The target is a PepSY domain-containing protein from Pseudomonadota.

Target sequence: MNKKLVPSLFIFVTLALLSACNEDDKEHKIPVSEVPSNIINIVQNALPGIALKEAEIEMEDNVTVYELEGKLINGNEYEIEITESGTIIKIELDD

Starting minibinder: DEEEEDEEVTEEVFQKLYKEGSEAVKKKDKEKVAKTFERFRSLFAKGLLNSEYEEAYIEFFRFLISQ

Predicted complex (target, then binder):
């Protein structure tokens, strides 16, 4: 009788569905640890020695894009945009 | 003597790559910029990054992205 009342599972499912419907949030911060490891590896191979500090996940032209912020060894900070498929599309100096 | 194989002159190599890459960007020679970029990346991956050439590396990278 009691086992049908697992409200925690219902709450998780409901939140996931609501998040899937929210198209106005094109950009939001995530921990660098949540960025797929293949994406991290591609960026680190392309920018050896980069110390990644921040990450965001965003939608650009209906493509999921990760925006990474990191510092190279000369102290300059860069913003890197890379698609979920692993194509780096933008690098800008972050003043 | 084996140390000579790994002791290439990194500053001279960077200067050559910088000149070749900068000329290739001016001529919009994407293939040559890409080759120069990969050589820079290889040297940076070995921990031979010279901060003076980091900006050049990024400029070559941005050129390739924009093409």
């Amino acid at each position: 009788m009691n086992k049908k009342l697992v409200p925690s599972l219902f709450i998780f499912v409901t939140l996931a569905l609501l998040s899937a419907c929210n198209e106005d949030d094109k950009e939001h911060k995530i921990p660098v640890s949540e960025v797929p490891s293949n994406i991290i590896n591609i960026v680190q191979n392309a920018l050896p020695g980069i110390a990644l500090k921040e990450a965001e996940i965003e939608m650009e032209d209906n493509v999921t894009v990760y925006e990474l912020e990191g510092k190279l060894i000369n102290g300059n900070e860069y913003e890197i945009e890379i698609t979920e498929s692993g194509t780096i599309i933008k690098i800008e100096l972050d003043d | 003597d084996e140390e000579e194989e790994d002791e290439e002159v990194t500053e001279e190599v960077f200067q050559k790559l910088y000149k070749e890459g900068s000329e290739a960007v001016k001529k919009k020679d994407k293939e040559k910029v890409a080759k120069t970029f990969e050589r820079f990346r290889s040297l940076f991956a070995k921990g031979l990054l010279n901060s003076e050439y980091e900006e050049a590396y990024i400029e070559f990278f941005r050129f390739l992205i924009s093409q």

Every structure and binding outcome here comes from prediction, and none has been measured.

## I58Y and I65S

The binder's I58 rests against target Y78 and I91, and its I65 against target I89 and I91. What happens when they become tyrosine and serine?

Computed binding drops sharply, with no reliable placement for the binder. Crowding at 58 or lost hydrophobic contact at 65 could be responsible. The starting design remains the baseline.

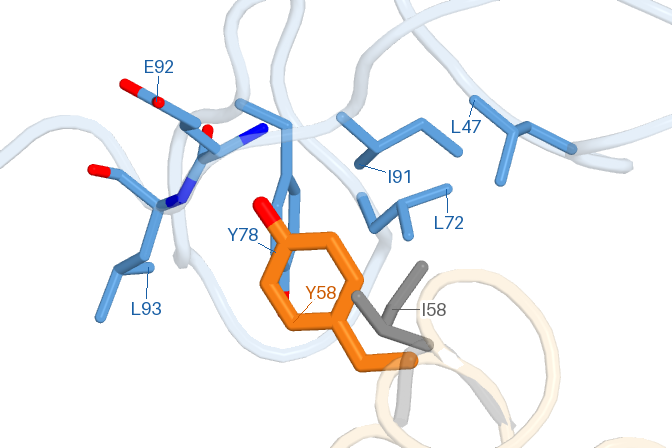
I58Y overlaid on the earlier pose near target Y78 and I91, with the old side chain gray, the new one orange and target residues blue. The close-ups each come from a single predicted structure, whose polar contacts are dashed; the text follows the consensus of the predictions, so the two can differ.

## S42Q, F44M and R62Q

Binder S42 has no steady partner, F44 touches target P48, and R62 lies against target I91 and hydrogen-bonds to its backbone. How do glutamines at 42 and 62 fare alongside methionine at 44?

This variant is a better predicted binder and becomes the baseline. M44 reaches target L47 as well as P48, Q62 keeps the backbone bond, and Q42 stays unengaged. Binder E54 also gains a hydrogen bond to target N76. Flexible methionine may fit the hydrophobic patch better, though no mutation is tested alone.

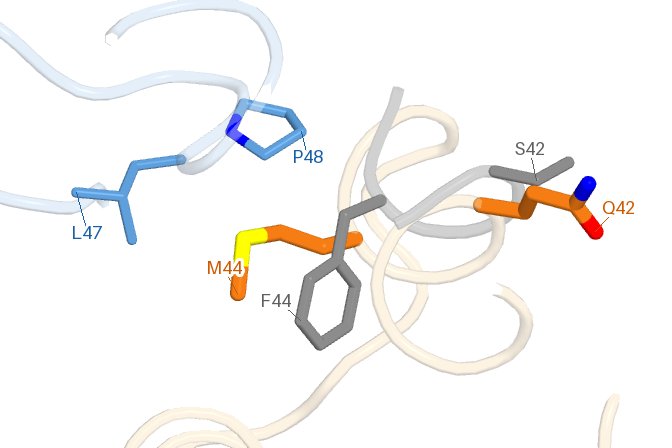
F44M and S42Q, with target L47 and P48.

## R41I, A45G and E54D

Binder R41 and A45 touch target P48, and R41 hydrogen-bonds to the target's N45 backbone. Binder E54 lies against target L72 and Y78 and hydrogen-bonds to N74, N76 and Y78. Can all three be shortened?

Predicted affinity decreases steeply, and no convincing complex forms. Aspartate may fall short of glutamate's partners, while glycine may loosen the helix.

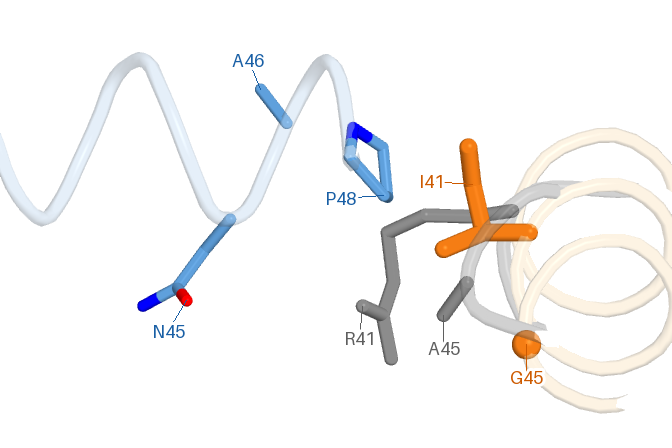
R41I and A45G overlaid on the earlier pose, beside target N45, A46 and P48.

## R41E, A45F and F61D

Binder R41 and A45 meet the target around P48, while F61 nestles among target A46, L47, I88 and I91. What comes of reversing the charge at 41, enlarging 45 and making 61 acidic?

The variant ranks far worse and cannot be placed with confidence. Burying a charge among hydrophobic residues is one likely cost.

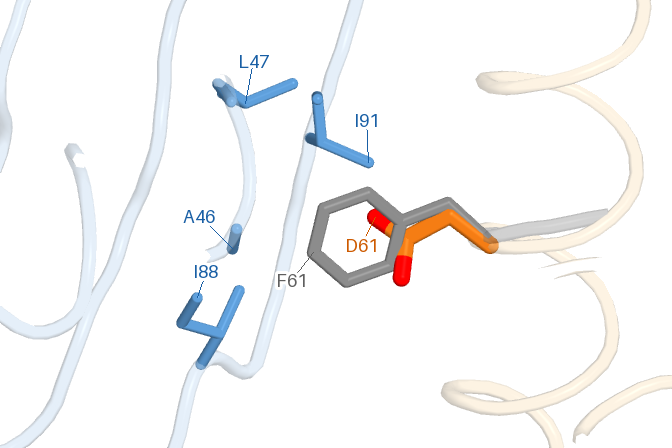
F61D overlaid on the earlier pose, among target A46, L47, I88 and I91.

## M44K and F61L

What if binder M44, which covers target L47 and P48, becomes lysine, while F61, in the patch between target A46 and I91, becomes leucine?

Computed binding falls a long way, leaving no trustworthy pose. Lysine's charge may suit the nonpolar L47 and P48 poorly, but its effect is not separated from leucine's.

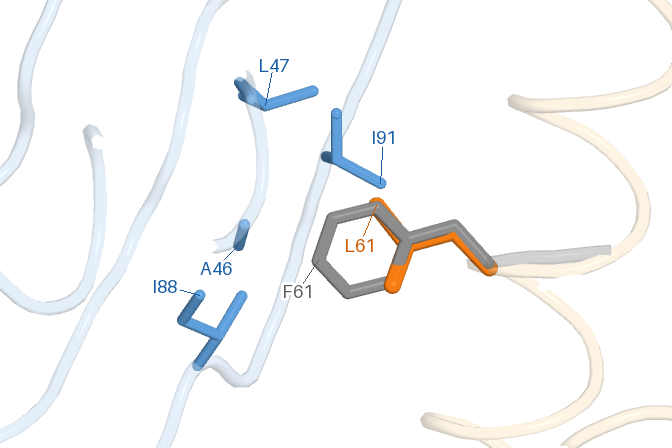
F61L superimposed on the earlier pose, with target A46, L47, I88 and I91.

## I58R and Q62I

Binder I58 contacts target Y78 and I91, and Q62 bonds to that I91's backbone. Can the nonpolar position turn charged and the polar one nonpolar?

This is a much poorer predicted binder, with no dependable docking. The swap plausibly puts charge on a hydrophobic surface, and isoleucine's side chain cannot hydrogen-bond.

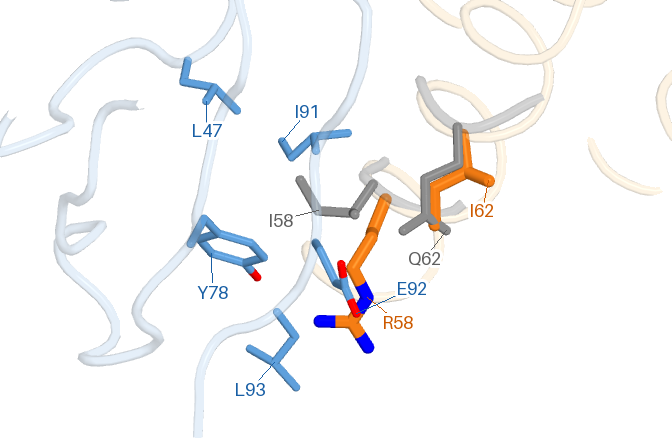
I58R and Q62I overlaid on the earlier pose, near target Y78, I91 and E92.

## A45S, S51T and Y57N

Binder A45 touches target P48, S51 touches target N74, and Y57 bonds to the target's A46 backbone. How do small polar replacements do?

They are predicted to impair binding severely. T51 and N57 preserve the old contacts, but S45 only grazes P48. Although binder I58 gains target L47, R41 loses its backbone bond, E54 its snug fit against target Y78, and F61 its contact with target L47. The cost seems spread across the interface.

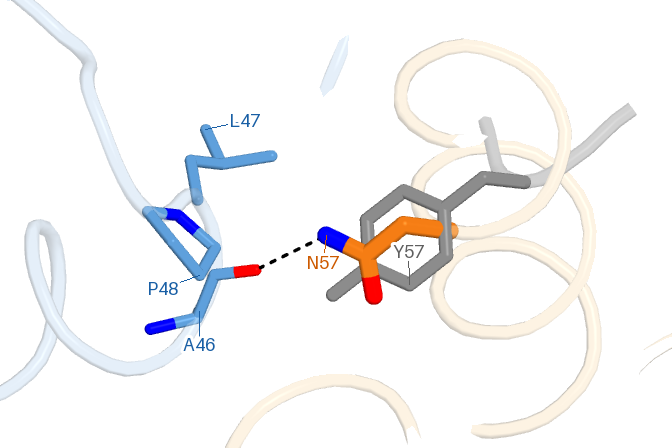
Y57N beside target A46, L47 and P48.

## Y57F, I58V and F61W

Binder Y57 bonds to the target's A46 backbone, while I58 and F61 cover the hydrophobic surface around target I91. What do chemically similar substitutes bring?

Predicted affinity decreases greatly. F57 touches target L47 but lacks the hydrogen bond, V58 trades target I91 for L93, and W61 keeps its predecessor's partners. Among other shifts, binder S51 leaves target N74 and E54 leaves target L72. The missing hydroxyl and altered packing may both matter.

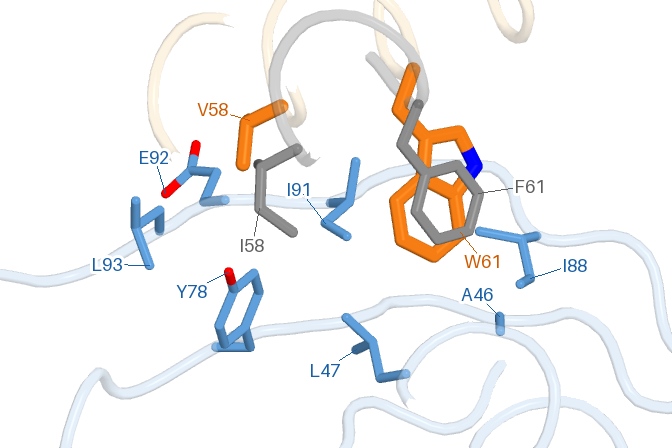
F61W and I58V, with target A46, L47, Y78, I88, I91 and L93.

## R41L and F61L

Can leucine stand in for both binder R41, which engages target N45 and P48, and F61, which meets target A46, L47, I88 and I91?

The pair ranks far below the baseline, and its placement is uncertain. Losing arginine's long, polar side chain may contribute, though there are no reliable contacts to confirm it.

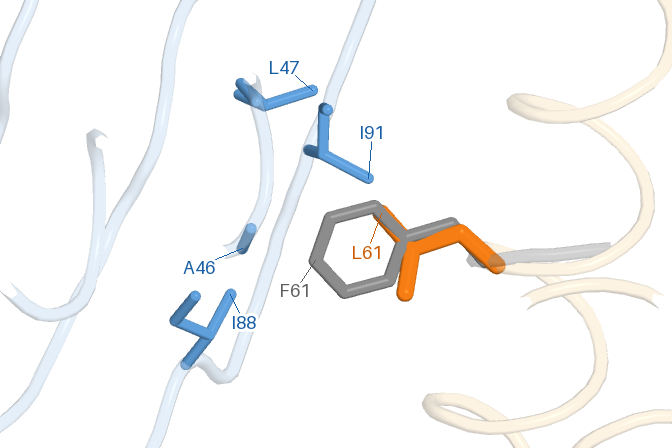
F61L laid over the earlier pose, near target A46, L47, I88 and I91.

## I58V and I65K

Binder I58 sits on target Y78 and I91, and I65 lies along target I89, K90 and I91. What follows from trimming one and charging the other?

Computed binding goes down heavily, with no settled pose. Both mutations probably weaken the hydrophobic cover over target I91.

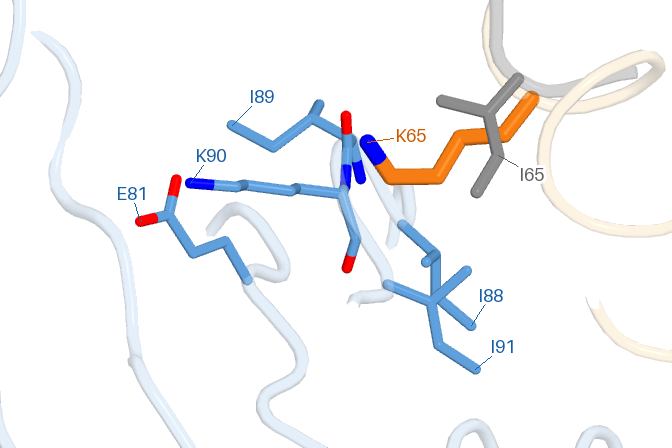
I65K overlaid on the earlier pose, near target E81, I89, K90 and I91.

## E54Q and F61L

Binder E54 hydrogen-bonds to target N74, N76 and Y78, and F61 spans the patch from target A46 to I91. How does a neutral amide at 54 combine with leucine at 61?

The result is a poorer predicted binder. Q54 holds only target N74, and L61 only target I91. Binder R41, M44 and S51 also lose contact with target N45, L47 and N74, respectively. The thinner hydrogen-bond network at 54 is a plausible cause.

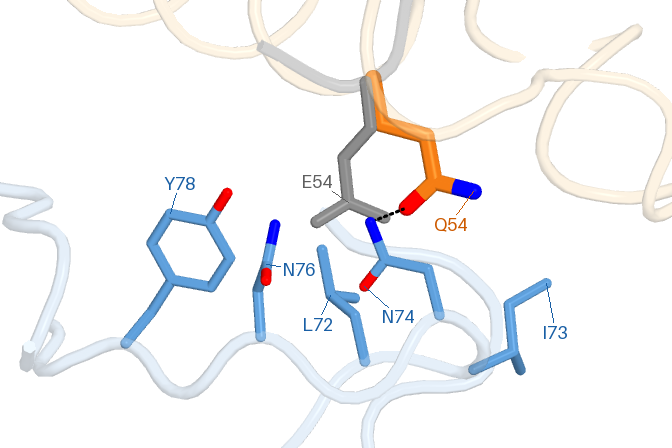
E54Q with target L72, N74, N76 and Y78.

## A45Y and Q62L

Binder A45 sits against target P48, and Q62 bonds to the target's I91 backbone. Do tyrosine and leucine suit these spots?

Predicted affinity decreases dramatically, and no credible complex emerges. Tyrosine may be too large beside the proline, and leucine cannot reproduce glutamine's bond.

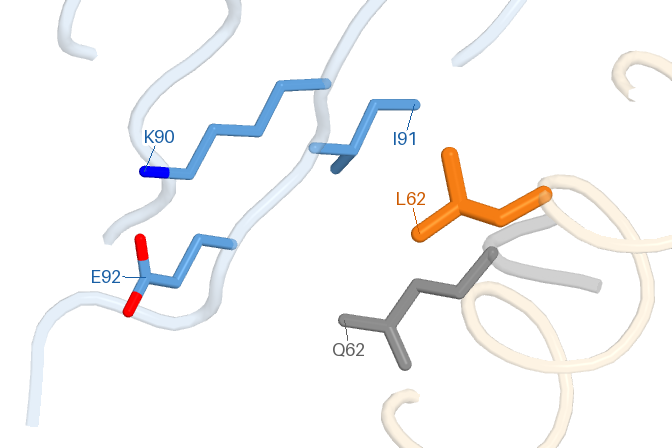
Q62L near target K90, I91 and E92.

## F37A and F61L

Binder F37 makes no lasting target contact, whereas F61 touches target A46, L47, I88 and I91. What happens when both rings go?

Computed binding goes up, and both mutations join the baseline. A37 stays off the target, L61 touches only target I91, and binder R41 loses its backbone bond, so the contacts do not explain the gain. Since F61L also appears in poorer variants, its companions evidently matter. Perhaps F37A changes how the binder's helices settle together.

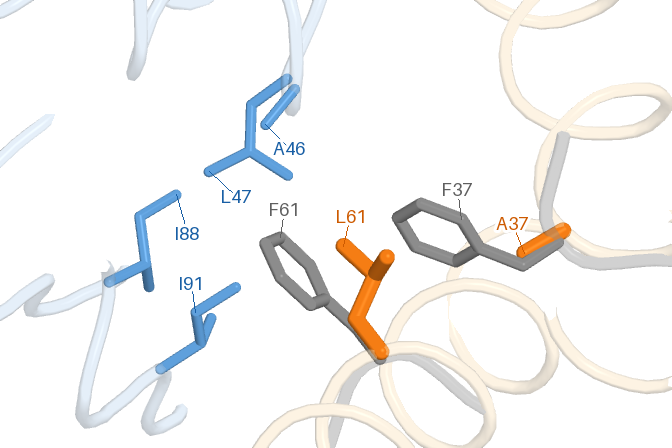
F61L and F37A, with target A46, L47, I88 and I91.

## E54N and I58F

Binder E54 bonds to target N74, N76 and Y78, and I58 rests on target Y78 and I91. How about a shorter amide next to a bulkier ring?

This variant ranks much worse and has no well-defined pose. Asparagine may lack the necessary reach, and phenylalanine may crowd target Y78.

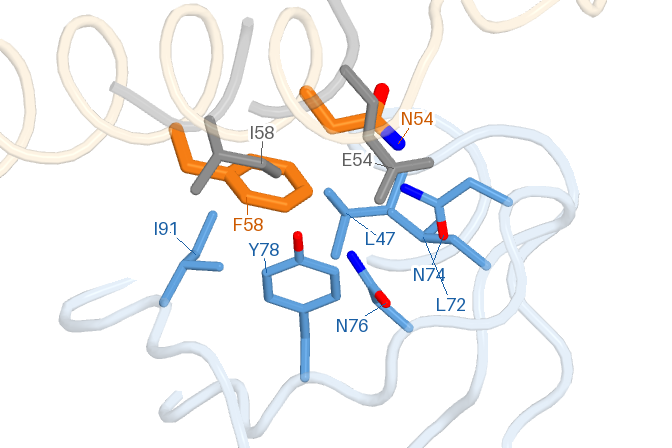
I58F and E54N, with target N74, N76, Y78 and I91.

## R41I and E54Y

Binder R41 now just contacts target P48, while E54 engages target L72, N74, N76 and Y78. What do isoleucine and tyrosine do here?

They are predicted to impair binding greatly, and the binder shifts. Y54 bonds to the backbone of target L47 and P48 and lies against them, L72 and I73. Binder I41 has no steady partner, and A45 leaves target P48. The ring apparently cannot fill glutamate's site.

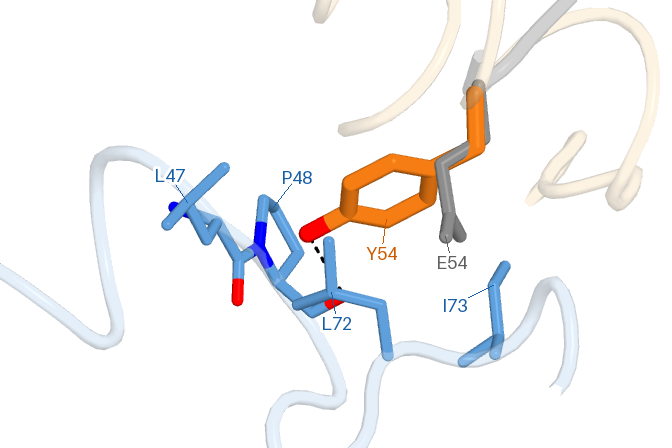
E54Y near target L47, P48, L72 and I73, with the old binder overlaid on the new pose.

## V9E and S51D

Binder V9 sits in a loop without steady target contact, and S51 only brushes target N74 and N76. What if both turn acidic?

Predicted affinity increases, making this the new baseline. D51 hydrogen-bonds to target N76, while E9 remains unengaged. A carboxylate accepting a bond from asparagine's amide is the likelier explanation, although V9E could contribute.

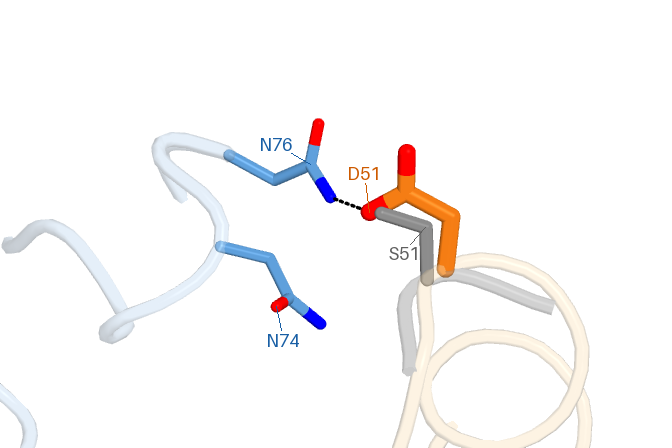
S51D beside target N74 and N76.

## F40M, E54Q and I58V

Binder F40 has no regular target partner, E54 bonds to target N74, N76 and Y78, and I58 touches target Y78 and I91. How do three mild substitutions add up?

Computed binding goes down. Q54 moves to target I73 and N74, bonding to the latter's backbone, and V58 loses target I91. Binder D51 and L49 lose their bonds to target N76 and N74, respectively. New contacts from binder E55 to target N76 and from Q62 to target I91 seem insufficient compensation.

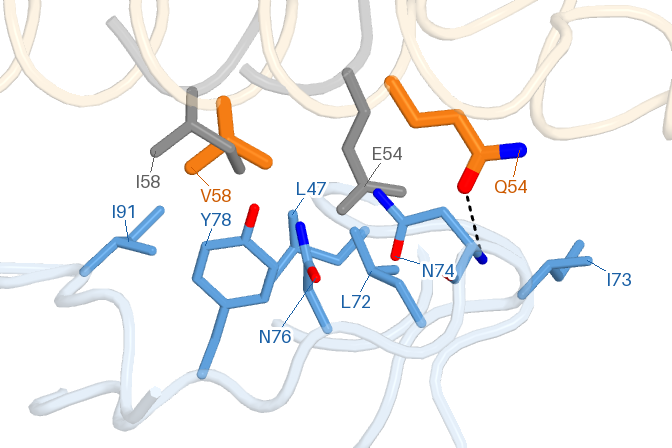
E54Q and I58V, with target I73, N74, N76, Y78 and I91.

## D51F and E54A

Binder D51 and E54 both bond to target N76, with E54 also reaching target N74 and Y78. Can nonpolar side chains take over?

The variant is a far poorer predicted binder. F51 and A54 merely lean on target N74, and the binder's L49 backbone loses its bond to that residue. Simple contact appears unable to replace hydrogen bonding here.

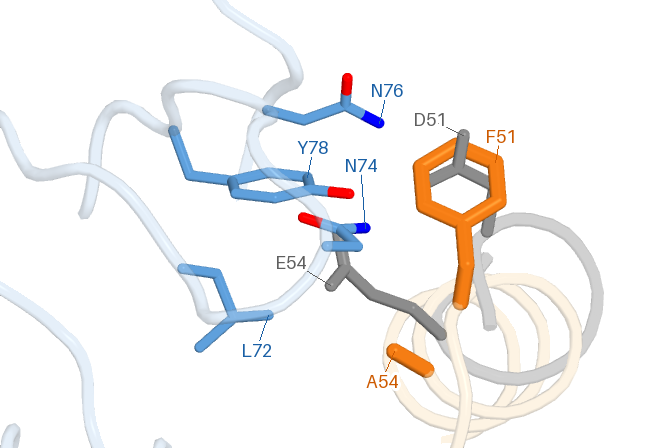
E54A and D51F, with target L72, N74, N76 and Y78.

## E54F and I65V

Binder E54 bonds to the target's N74, N76 and Y78, while I65 runs along target I88 through I91. What results from a ring at 54 and a smaller branch at 65?

Predicted affinity decreases sharply. F54 rests on target I73 and N74 without hydrogen bonds, and binder L49 and D51 lose theirs. V65 keeps only target I88 and I89, and binder I58 also leaves target I91. Both polar and hydrophobic losses probably count, despite a new contact between binder R41 and target N45.

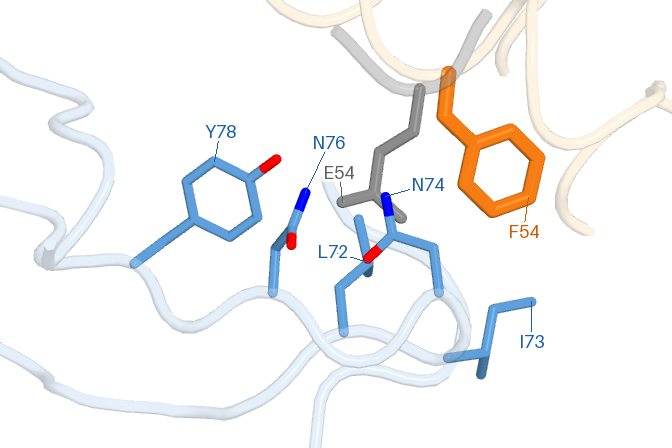
E54F with target I73, N74, N76 and Y78.

## What this target wants

The best design is the baseline reached with V9E and S51D, which also carries F37A, S42Q, F44M, F61L and R62Q. It is a far better predicted binder than the start, with a confidently modelled interface.

Final sequence: DEEEEDEEETEEVFQKLYKEGSEAVKKKDKEKVAKTAERFRQLMAKGLLNDEYEEAYIEFLQFLISQ

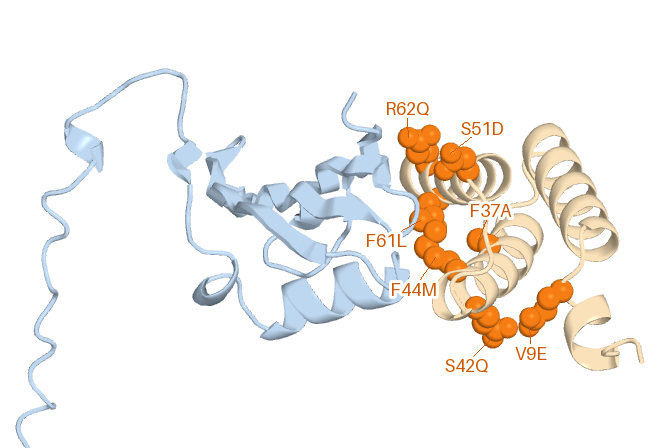
The final complex, with the target pale blue, the binder pale orange and side chains that differ from the start as orange spheres.

Because mutations always come in groups, preferences at single positions are inferences. The predictions most consistently favor glutamate at binder position 54, where it hydrogen-bonds to target N74, N76 and Y78. Every variant replacing it ranks worse, even with glutamine. Binder D51 and the L49 backbone extend this polar network.

Around target I91, the predictions favor aliphatic side chains: isoleucine at binder 58 and 65, and leucine at 61 when paired with A37. They also favor donors to the target's backbone, with binder Y57 reaching target A46 and Q62 reaching target I91. Against target P48, the preferred binder residues are a long R41, a flexible M44 and a small A45.

The predictions argue against charge at binder 44, 58, 61 or 65, bulky rings at 45 or 58, smaller side chains at 58 or 65, and nonpolar replacements at 41, 51, 54, 57 or 62.